Target, a thioredoxin family protein from Methyloversatilis discipulorum: MSLTVLCLCAEWCGTCRDFQTSFDEVSARRAADNCRWVDIEVHDELLARLDIEIESLPTLIILDDDGEVRFAGPIAPFLDVAMRLCRTADEGVLLADPDDVLVSRAPALVSALTDG

Starting minibinder: MPPGLSEEERAREYFRFALSLFRPPPDASPSDRRFFRSTRYTLQLAAPDATPEELREKAEWLIDAYLEHRRRRAQ

Structure prediction before any mutation:
């Protein structure tokens, strides 16, 4: 199973700057996955088009290779938290709330980022 | 310093204390409730494997995040 893991962040966010090294490590440890740092200011028009409001940073989004959203939401900025979420998604037991707006929008966001 | 049984128990108590503070007030917005819920859930998911030092770091982060949230509400 190959995950898509997005970390939504901004350069003005101190917590994000502190977390970036941790997310690089997630990406390195999960080299078979598609781990991507997504700057919300760079992608502001896309986020607006998809009606996505990110109110806390960092925000992590995890999809499996079937397109099922396994997690979408704010996280505390720790490497072991991010790694545990990915492992739990691999085990198939982590499911996101389908009524959550971010969860419902996440597949379109990933598709747009992948297509270009 | 490597954790002893006493050190590990203190770190876990500190983490539990910090979690007990990190709760939304009764009038919190849906967005704030989501922030508290997601943050608590993900930290608790990672906690069983955390070292005492990692638990202390999480506890201090929770306390700082709670105080920051209260400061923003006061404005």
């Amino acid at each position: 199973m190959s995950l898509t893991v997005l970390c939504l962040c901004a350069e003005w966010c101190g917590t994000c700057r502190d977390f970036q090294t941790s997310f690089d490590e997630v990406s390195a440890r999960r080299a078979a996955d598609n781990c991507r740092w997504v700057d919300i200011e760079v992608h502001d028009e896309l986020l607006a088009r998809l009606d996505i409001e990110i109110e806390s940073l960092p925000t992590l989004i995890i999809l499996d290779d079937d397109g099922e959203v396994r997690f979408a939401g704010p996280i505390a900025p720790f490497l072991d938290v991010a790694m545990r979420l990915c492992r739990t998604a691999d085990e198939g037991v982590l499911l996101a709330d389908p009524d959550d707006v971010l969860v419902s929008r996440a597949p379109a966001l990933v598709s747009a980022l992948t297509d270009g | 310093m490597p954790p002893g049984l006493s050190e590990e128990e203190r770190a876990r108590e500190y983490f539990r204390f910090a979690l007990s503070l990190f709760r939304p007030p009764p009038d919190a917005s849906p967005s704030d409730r989501r922030f508290f819920r997601s943050t608590r859930y993900t930290l608790q998911l990672a906690a069983p494997d955390a070292t005492p030092e990692e638990l202390r770091e999480k506890a201090e982060w929770l306390i700082d995040a709670y105080l920051e949230h209260r400061r923003r509400r006061a404005q």

All structures and changes in binding described here were computed, and none was measured.

The first candidate carried S38P, in the binder's second helix, where Ser38 lay against the target's Pro74 and hydrogen-bonded to its backbone. The mutation was computed to be strongly unfavorable. Proline still touched Pro74 but made no hydrogen bond, and the binder's Arg34 switched its salt bridge from Asp100 to Glu55 of the target. Proline lacks the backbone NH that a helix relies on, so distortion of this interface helix was a likely cause.

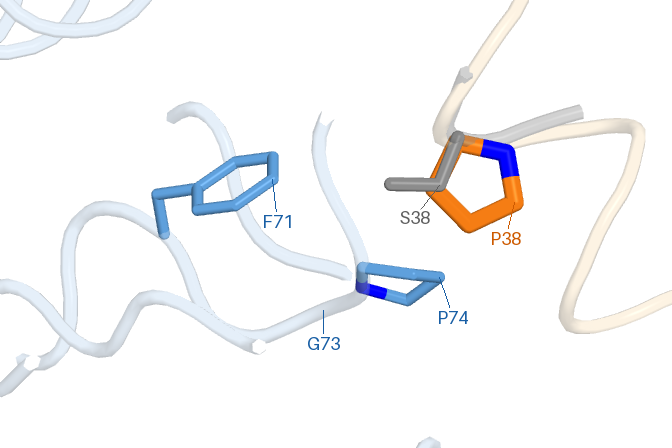
S38P beside target Phe71, Gly73 and Pro74, with the old side chain in gray, the new one in orange and the target's residues in blue. The close-ups each come from a single predicted structure, whose polar contacts are dashed; some don't hold up in repeat predictions, and the text doesn't count them.

S38Q replaced the same serine, with its hold on target Pro74, by a longer polar residue. This too was computed to be highly unfavorable relative to the starting design. Gln38 lost contact with Pro74 and hydrogen-bonded to the backbone of target Ala72 instead. The side chain was probably too long to settle where the helix passed close to the target's strand.

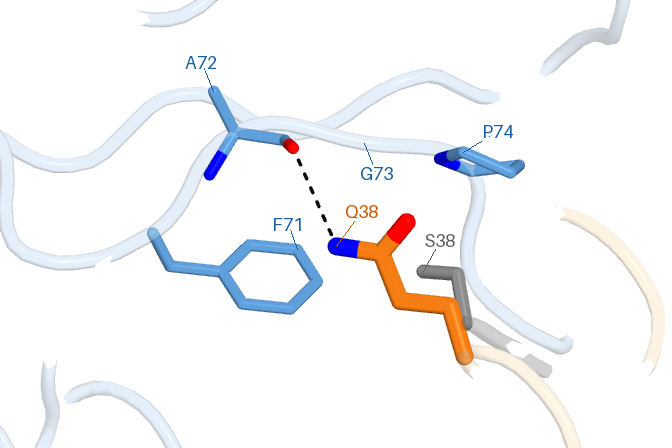
S38Q with target Phe71, Ala72, Gly73 and Pro74.

In the binder's third helix, K58L changed a lysine that rested on the target's Phe78 and formed a salt bridge with its Asp80. The computed effect was very unfavorable. The candidate could not be placed reliably on the target, leaving its contacts unknown. Leucine offers nothing to a carboxylate, so the loss of a polar partner for Asp80 may have contributed.

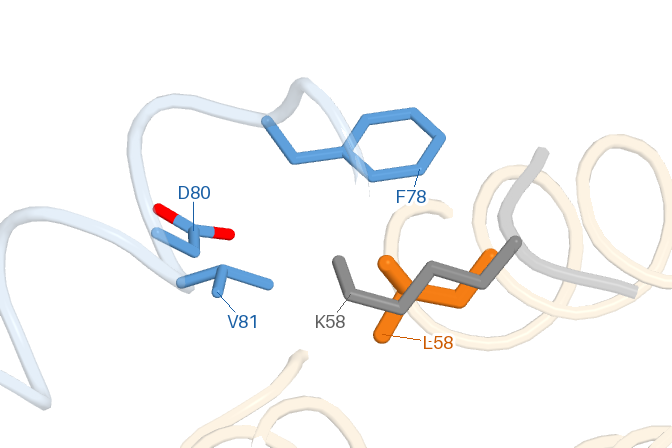
K58L near target Phe78, Asp80 and Val81.

L45N put a small amide in place of the second helix's Leu45, which leaned on target Arg84. It was computed to be unfavorable by a wide margin. Asn45 made a backbone hydrogen bond with Arg84 and also hydrogen-bonded to target Thr88, but the packing was gone. The new bonds apparently could not replace it, perhaps because polar groups must give up their bonds to water before they can pair at an interface.

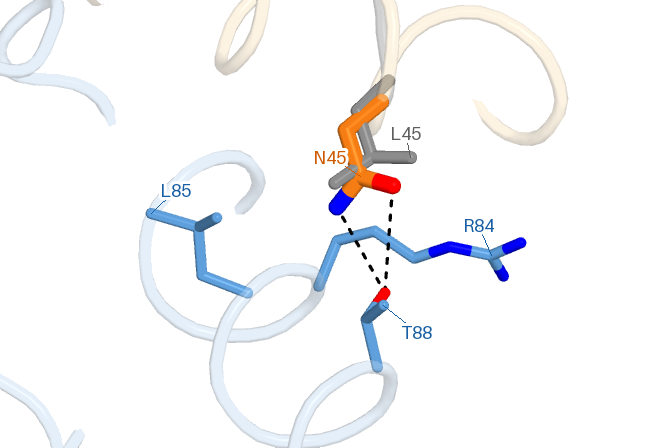
L45N alongside target Arg84, Leu85 and Thr88.

The binder's Asp49, farther along that helix, formed salt bridges with the target's Arg84 and Arg87, and D49P exchanged it for proline. The change was computed to be strongly unfavorable. Pro49 only grazed Arg84, although the binder's Leu45 gained a backbone hydrogen bond with that arginine. Lost charge pairing was a plausible cause, but this candidate could not separate it from the constraint that proline puts on the backbone.

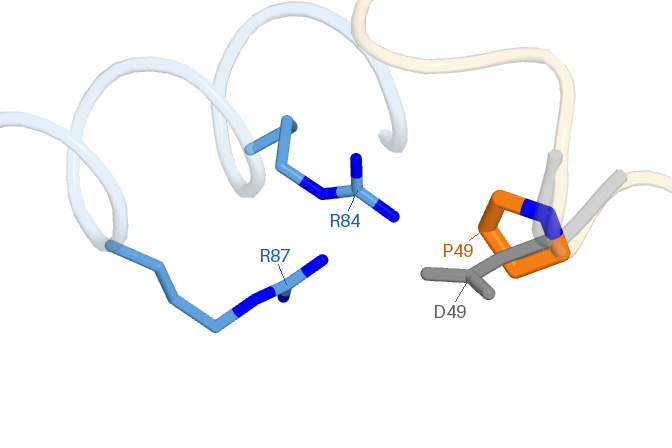
D49P with target Arg84 and Arg87.

E57D shortened Glu57, a residue of the third helix that only brushed target Phe78. Computed to be neutral, the mutation was not kept. Asp57 had the same charge and the same marginal contact, which suggested that little depended on side-chain length at this edge of the interface.

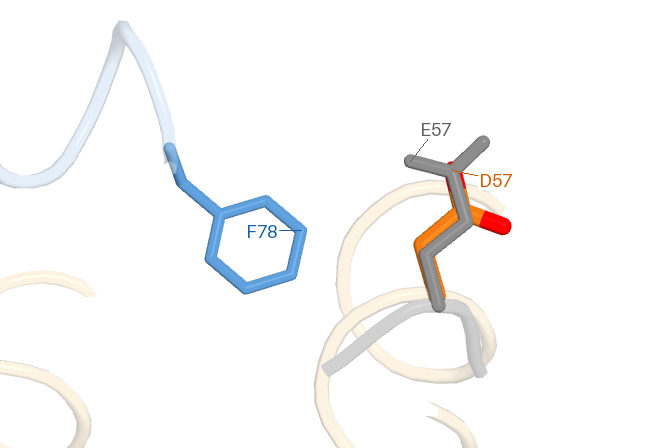
E57D next to target Phe78.

K58F placed an aromatic ring where the binder's Lys58 had touched target Phe78 and paired with target Asp80. Against the starting design, still the best design so far, it was computed to be unfavorable. Phe58 kept the contact with Phe78 but had no polar group for Asp80. Packing between the rings may explain why the predicted penalty was smaller than with leucine, although it did not appear to make up for the salt bridge.

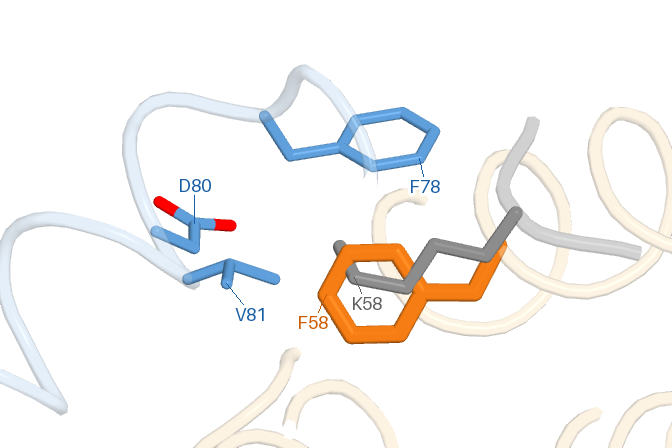
K58F beside target Phe78, Asp80 and Val81.

With K58H, an imidazole ring replaced the same lysine between the target's Phe78 and Asp80. This mutation was computed to be favorable, and the candidate became the best design so far. His58 lay against Phe78 and hydrogen-bonded to Asp80. Nearby, binder Ala46 traded contact with target Asp80 for Arg84, binder Glu54 came to rest against Asp80, and binder Leu43 lost touch with Phe78. Histidine probably suited the site because it combined a flat ring for the aromatic neighbor with a hydrogen-bond donor for the acidic one.

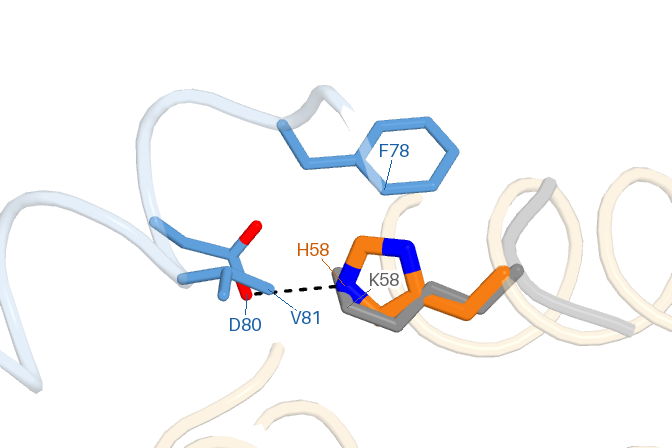
K58H with target Phe78, Asp80 and Val81.

Made on the design now carrying His58, H58G removed the side chain that met target Phe78 and Asp80. The result was computed to be sharply unfavorable, and no dependable model of the complex emerged. Glycine could supply neither ring packing nor a side-chain hydrogen bond, and its flexibility may also have weakened the third helix. His58 stayed.

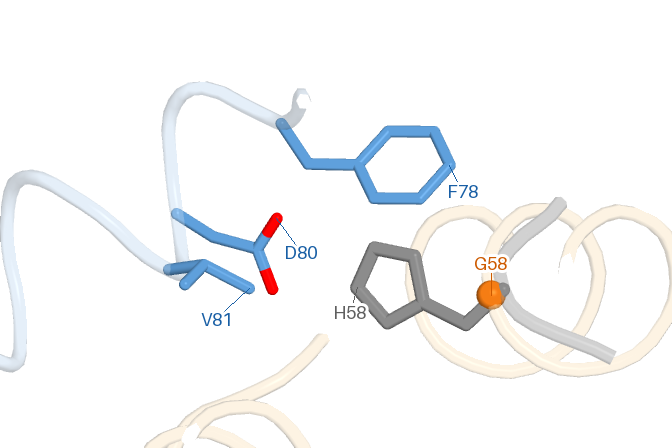
H58G near target Phe78, Asp80 and Val81.

L43W enlarged Leu43 of the second helix, which at this stage touched the target's Ala76. Tryptophan there was computed to be highly unfavorable. The binding arrangement was too uncertain for contacts to explain the result. One possibility was that the indole found no room beside the target loop holding Ala76 and Phe78.

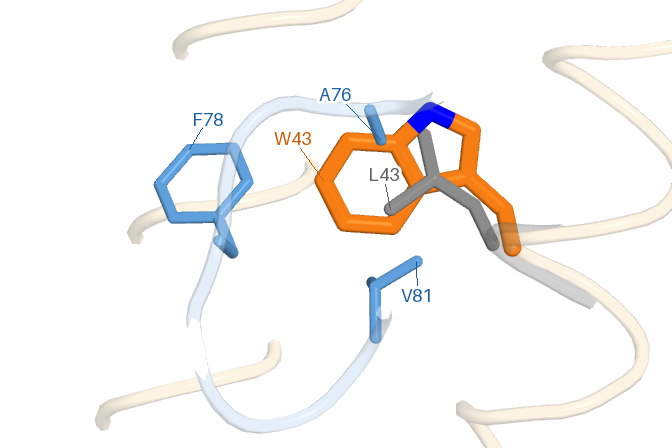
L43W with target Ala76, Phe78 and Val81.

The neighboring binder residue, Thr42, sat against the target's Phe71 and Leu85, and T42F made it larger and more hydrophobic. The computed outcome was again very unfavorable, with no trustworthy placement of the binder. Phenylalanine would seem a good chemical match for those partners, so the likelier problem was shape: a broad, rigid ring may have held the helix away from the target.

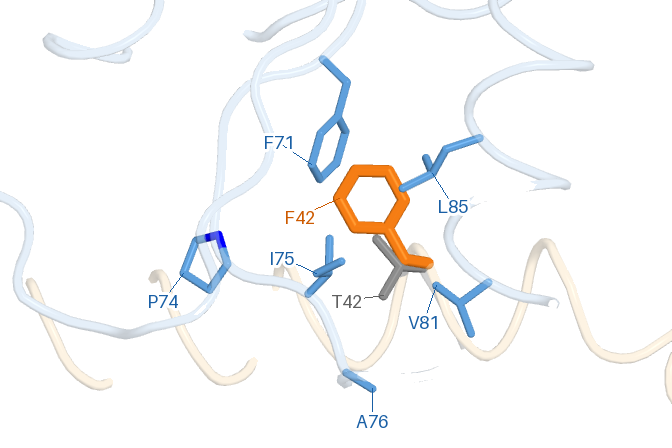
T42F laid onto the earlier design's pose, among target Phe71, Pro74, Ile75, Ala76, Val81 and Leu85.

L45H altered the binder's Leu45, which in the best design so far contacted target Arg84 and Thr88. Binding was computed to be essentially unchanged, and leucine was retained. His45 lay against target Arg84, Leu85 and Thr88, with a backbone hydrogen bond to Arg84 and a hydrogen bond to Thr88. Elsewhere, binder Thr39 reached target Ala76, binder Thr42 touched target Ile75 and bonded to the Ala76 backbone, and binder Phe35 left target Pro74. Asparagine had made similar hydrogen bonds at position 45 without the packing, so enough bulk to cover this part of the target's helix seemed to be what mattered.

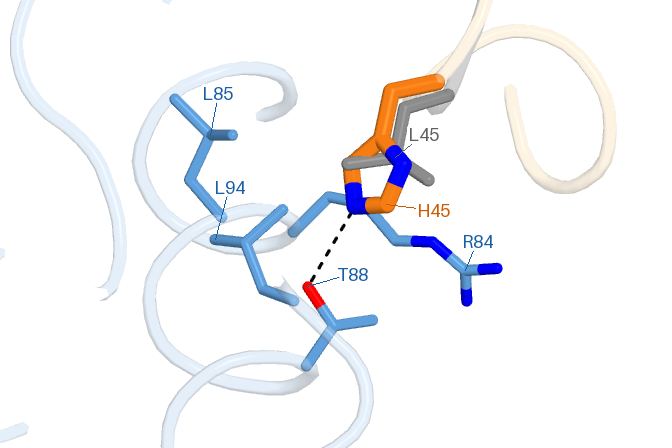
L45H alongside target Arg84, Leu85, Thr88 and Leu94.

S38V swapped the binder's Ser38, still touching target Pro74 and bonded to its backbone, for a small branched hydrophobic residue. The swap was computed to be favorable and was carried forward with His58. Val38 gave up the hydrogen bond but nestled against both Phe71 and Pro74 of the target, while binder Phe35 gained contact with target Ser56. Compact nonpolar packing appeared to be worth more here than the serine's bond. That also suggested that proline and glutamine had been penalized for backbone strain or poor fit, more than for losing the hydroxyl.

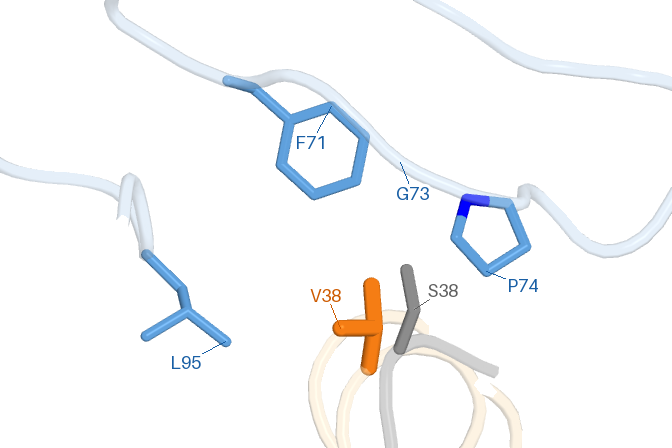
S38V with target Phe71, Gly73, Pro74 and Leu95.

Early in the second helix, S31A took away the hydroxyl of Ser31, which hydrogen-bonded to target Glu55. It was computed to be neutral against the design with Val38 and His58, and the serine stayed. Ala31 made only glancing contact with Glu55. The bond probably contributed little, as is common at the rim of an interface, where water can substitute.

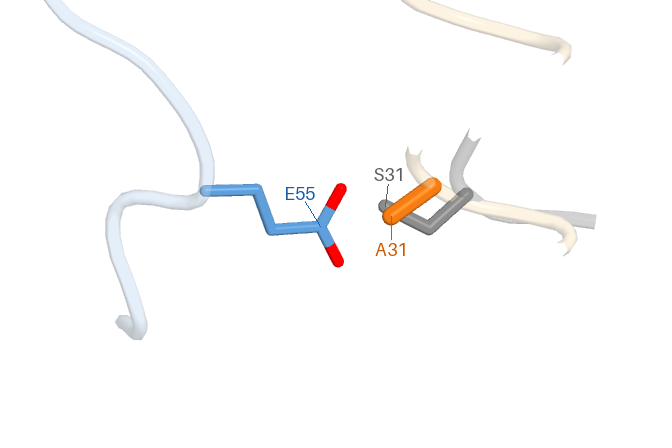
S31A next to target Glu55.

E9R reversed the charge of Glu9, in the binder's first helix, which had no lasting contact with the target. The computation showed no appreciable change, and the mutation was left behind. Arg9 did not engage the target either, presumably because it lay too far from the binding surface.

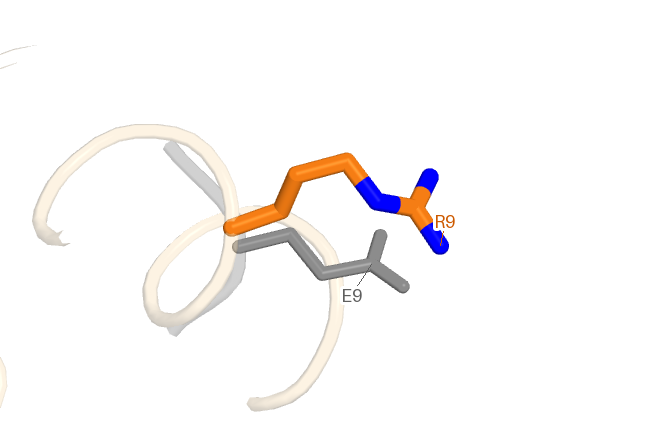
E9R, with no target residue close enough to be drawn.

T42Q gave the binder a longer, flexible polar side chain where Thr42 met target Phe71 and Leu85. Its effect was computed to be neutral, so threonine remained. Gln42 hydrogen-bonded to the target backbone at Pro74 and Ala76 and lay against Ile75, Ala76 and Val81. The binder's Arg34 and Arg37 gained salt bridges with target Glu55 and Asp97, respectively, but Arg34 lost its bond to the backbone of target Ala72, and binder Phe35 parted from target Ser56. Gains and losses seemed to cancel. Glutamine could probably bend into a space that the rigid phenylalanine could not use.

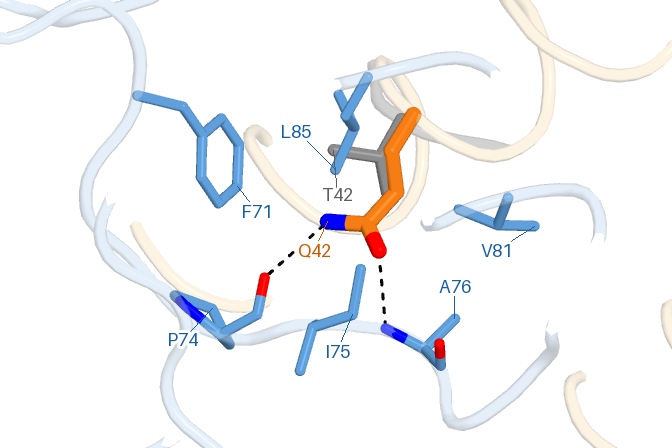
T42Q among target Phe71, Pro74, Ile75, Ala76, Val81 and Leu85.

The best design overall carried S38V and K58H. Together they were computed to be strongly favorable relative to the start, and the interface was predicted with confidence.

Final design: MPPGLSEEERAREYFRFALSLFRPPPDASPSDRRFFRVTRYTLQLAAPDATPEELREHAEWLIDAYLEHRRRRAQ

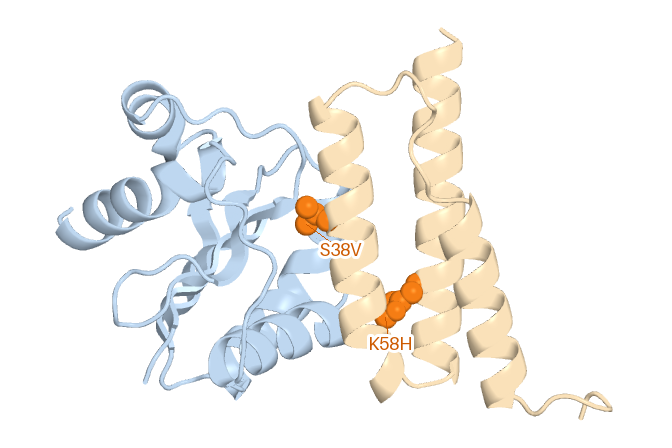
The whole final complex, with the target in pale blue, the binder in pale orange and the side chains changed by S38V and K58H as orange spheres.

In the final model, the binder's second helix carried most of the interface. Phe35, Val38, Thr42 and Leu43 covered a largely nonpolar stretch of the target around Phe71, Pro74, Ala76 and Leu85, and Tyr41 lay on target Leu94 and Leu95. The binder's Leu45 and Ala46 met the target helix bearing Val81, Arg84 and Thr88. Salt bridges flanked this surface, from binder Arg34 to target Asp100 and from binder Asp49 to target Arg84. From the third helix, His58 and Trp61 gathered around target Phe78. Arg34, Phe35, Tyr41, Ala46 and Trp61 were never mutated, so their importance rested on modelled contacts alone.

The predictions favored a compact hydrophobic residue at binder position 38 and, at 58, a side chain able both to lie against target Phe78 and to bond with Asp80, with histidine the best of those tried. They favored keeping leucine at 43, aspartate at 49 and a residue with the bulk of leucine or histidine at 45, while 42 accepted threonine or glutamine. They were indifferent to the changes made at 9, 31 and 57. They weighed against proline in the second helix, large aromatic rings at 42 and 43, glutamine at 38, asparagine at 45, and glycine or a purely nonpolar residue at 58. Added hydrogen bonds did not by themselves improve predicted binding, which appeared to depend more on side chains whose size and polarity matched the target surface beneath them.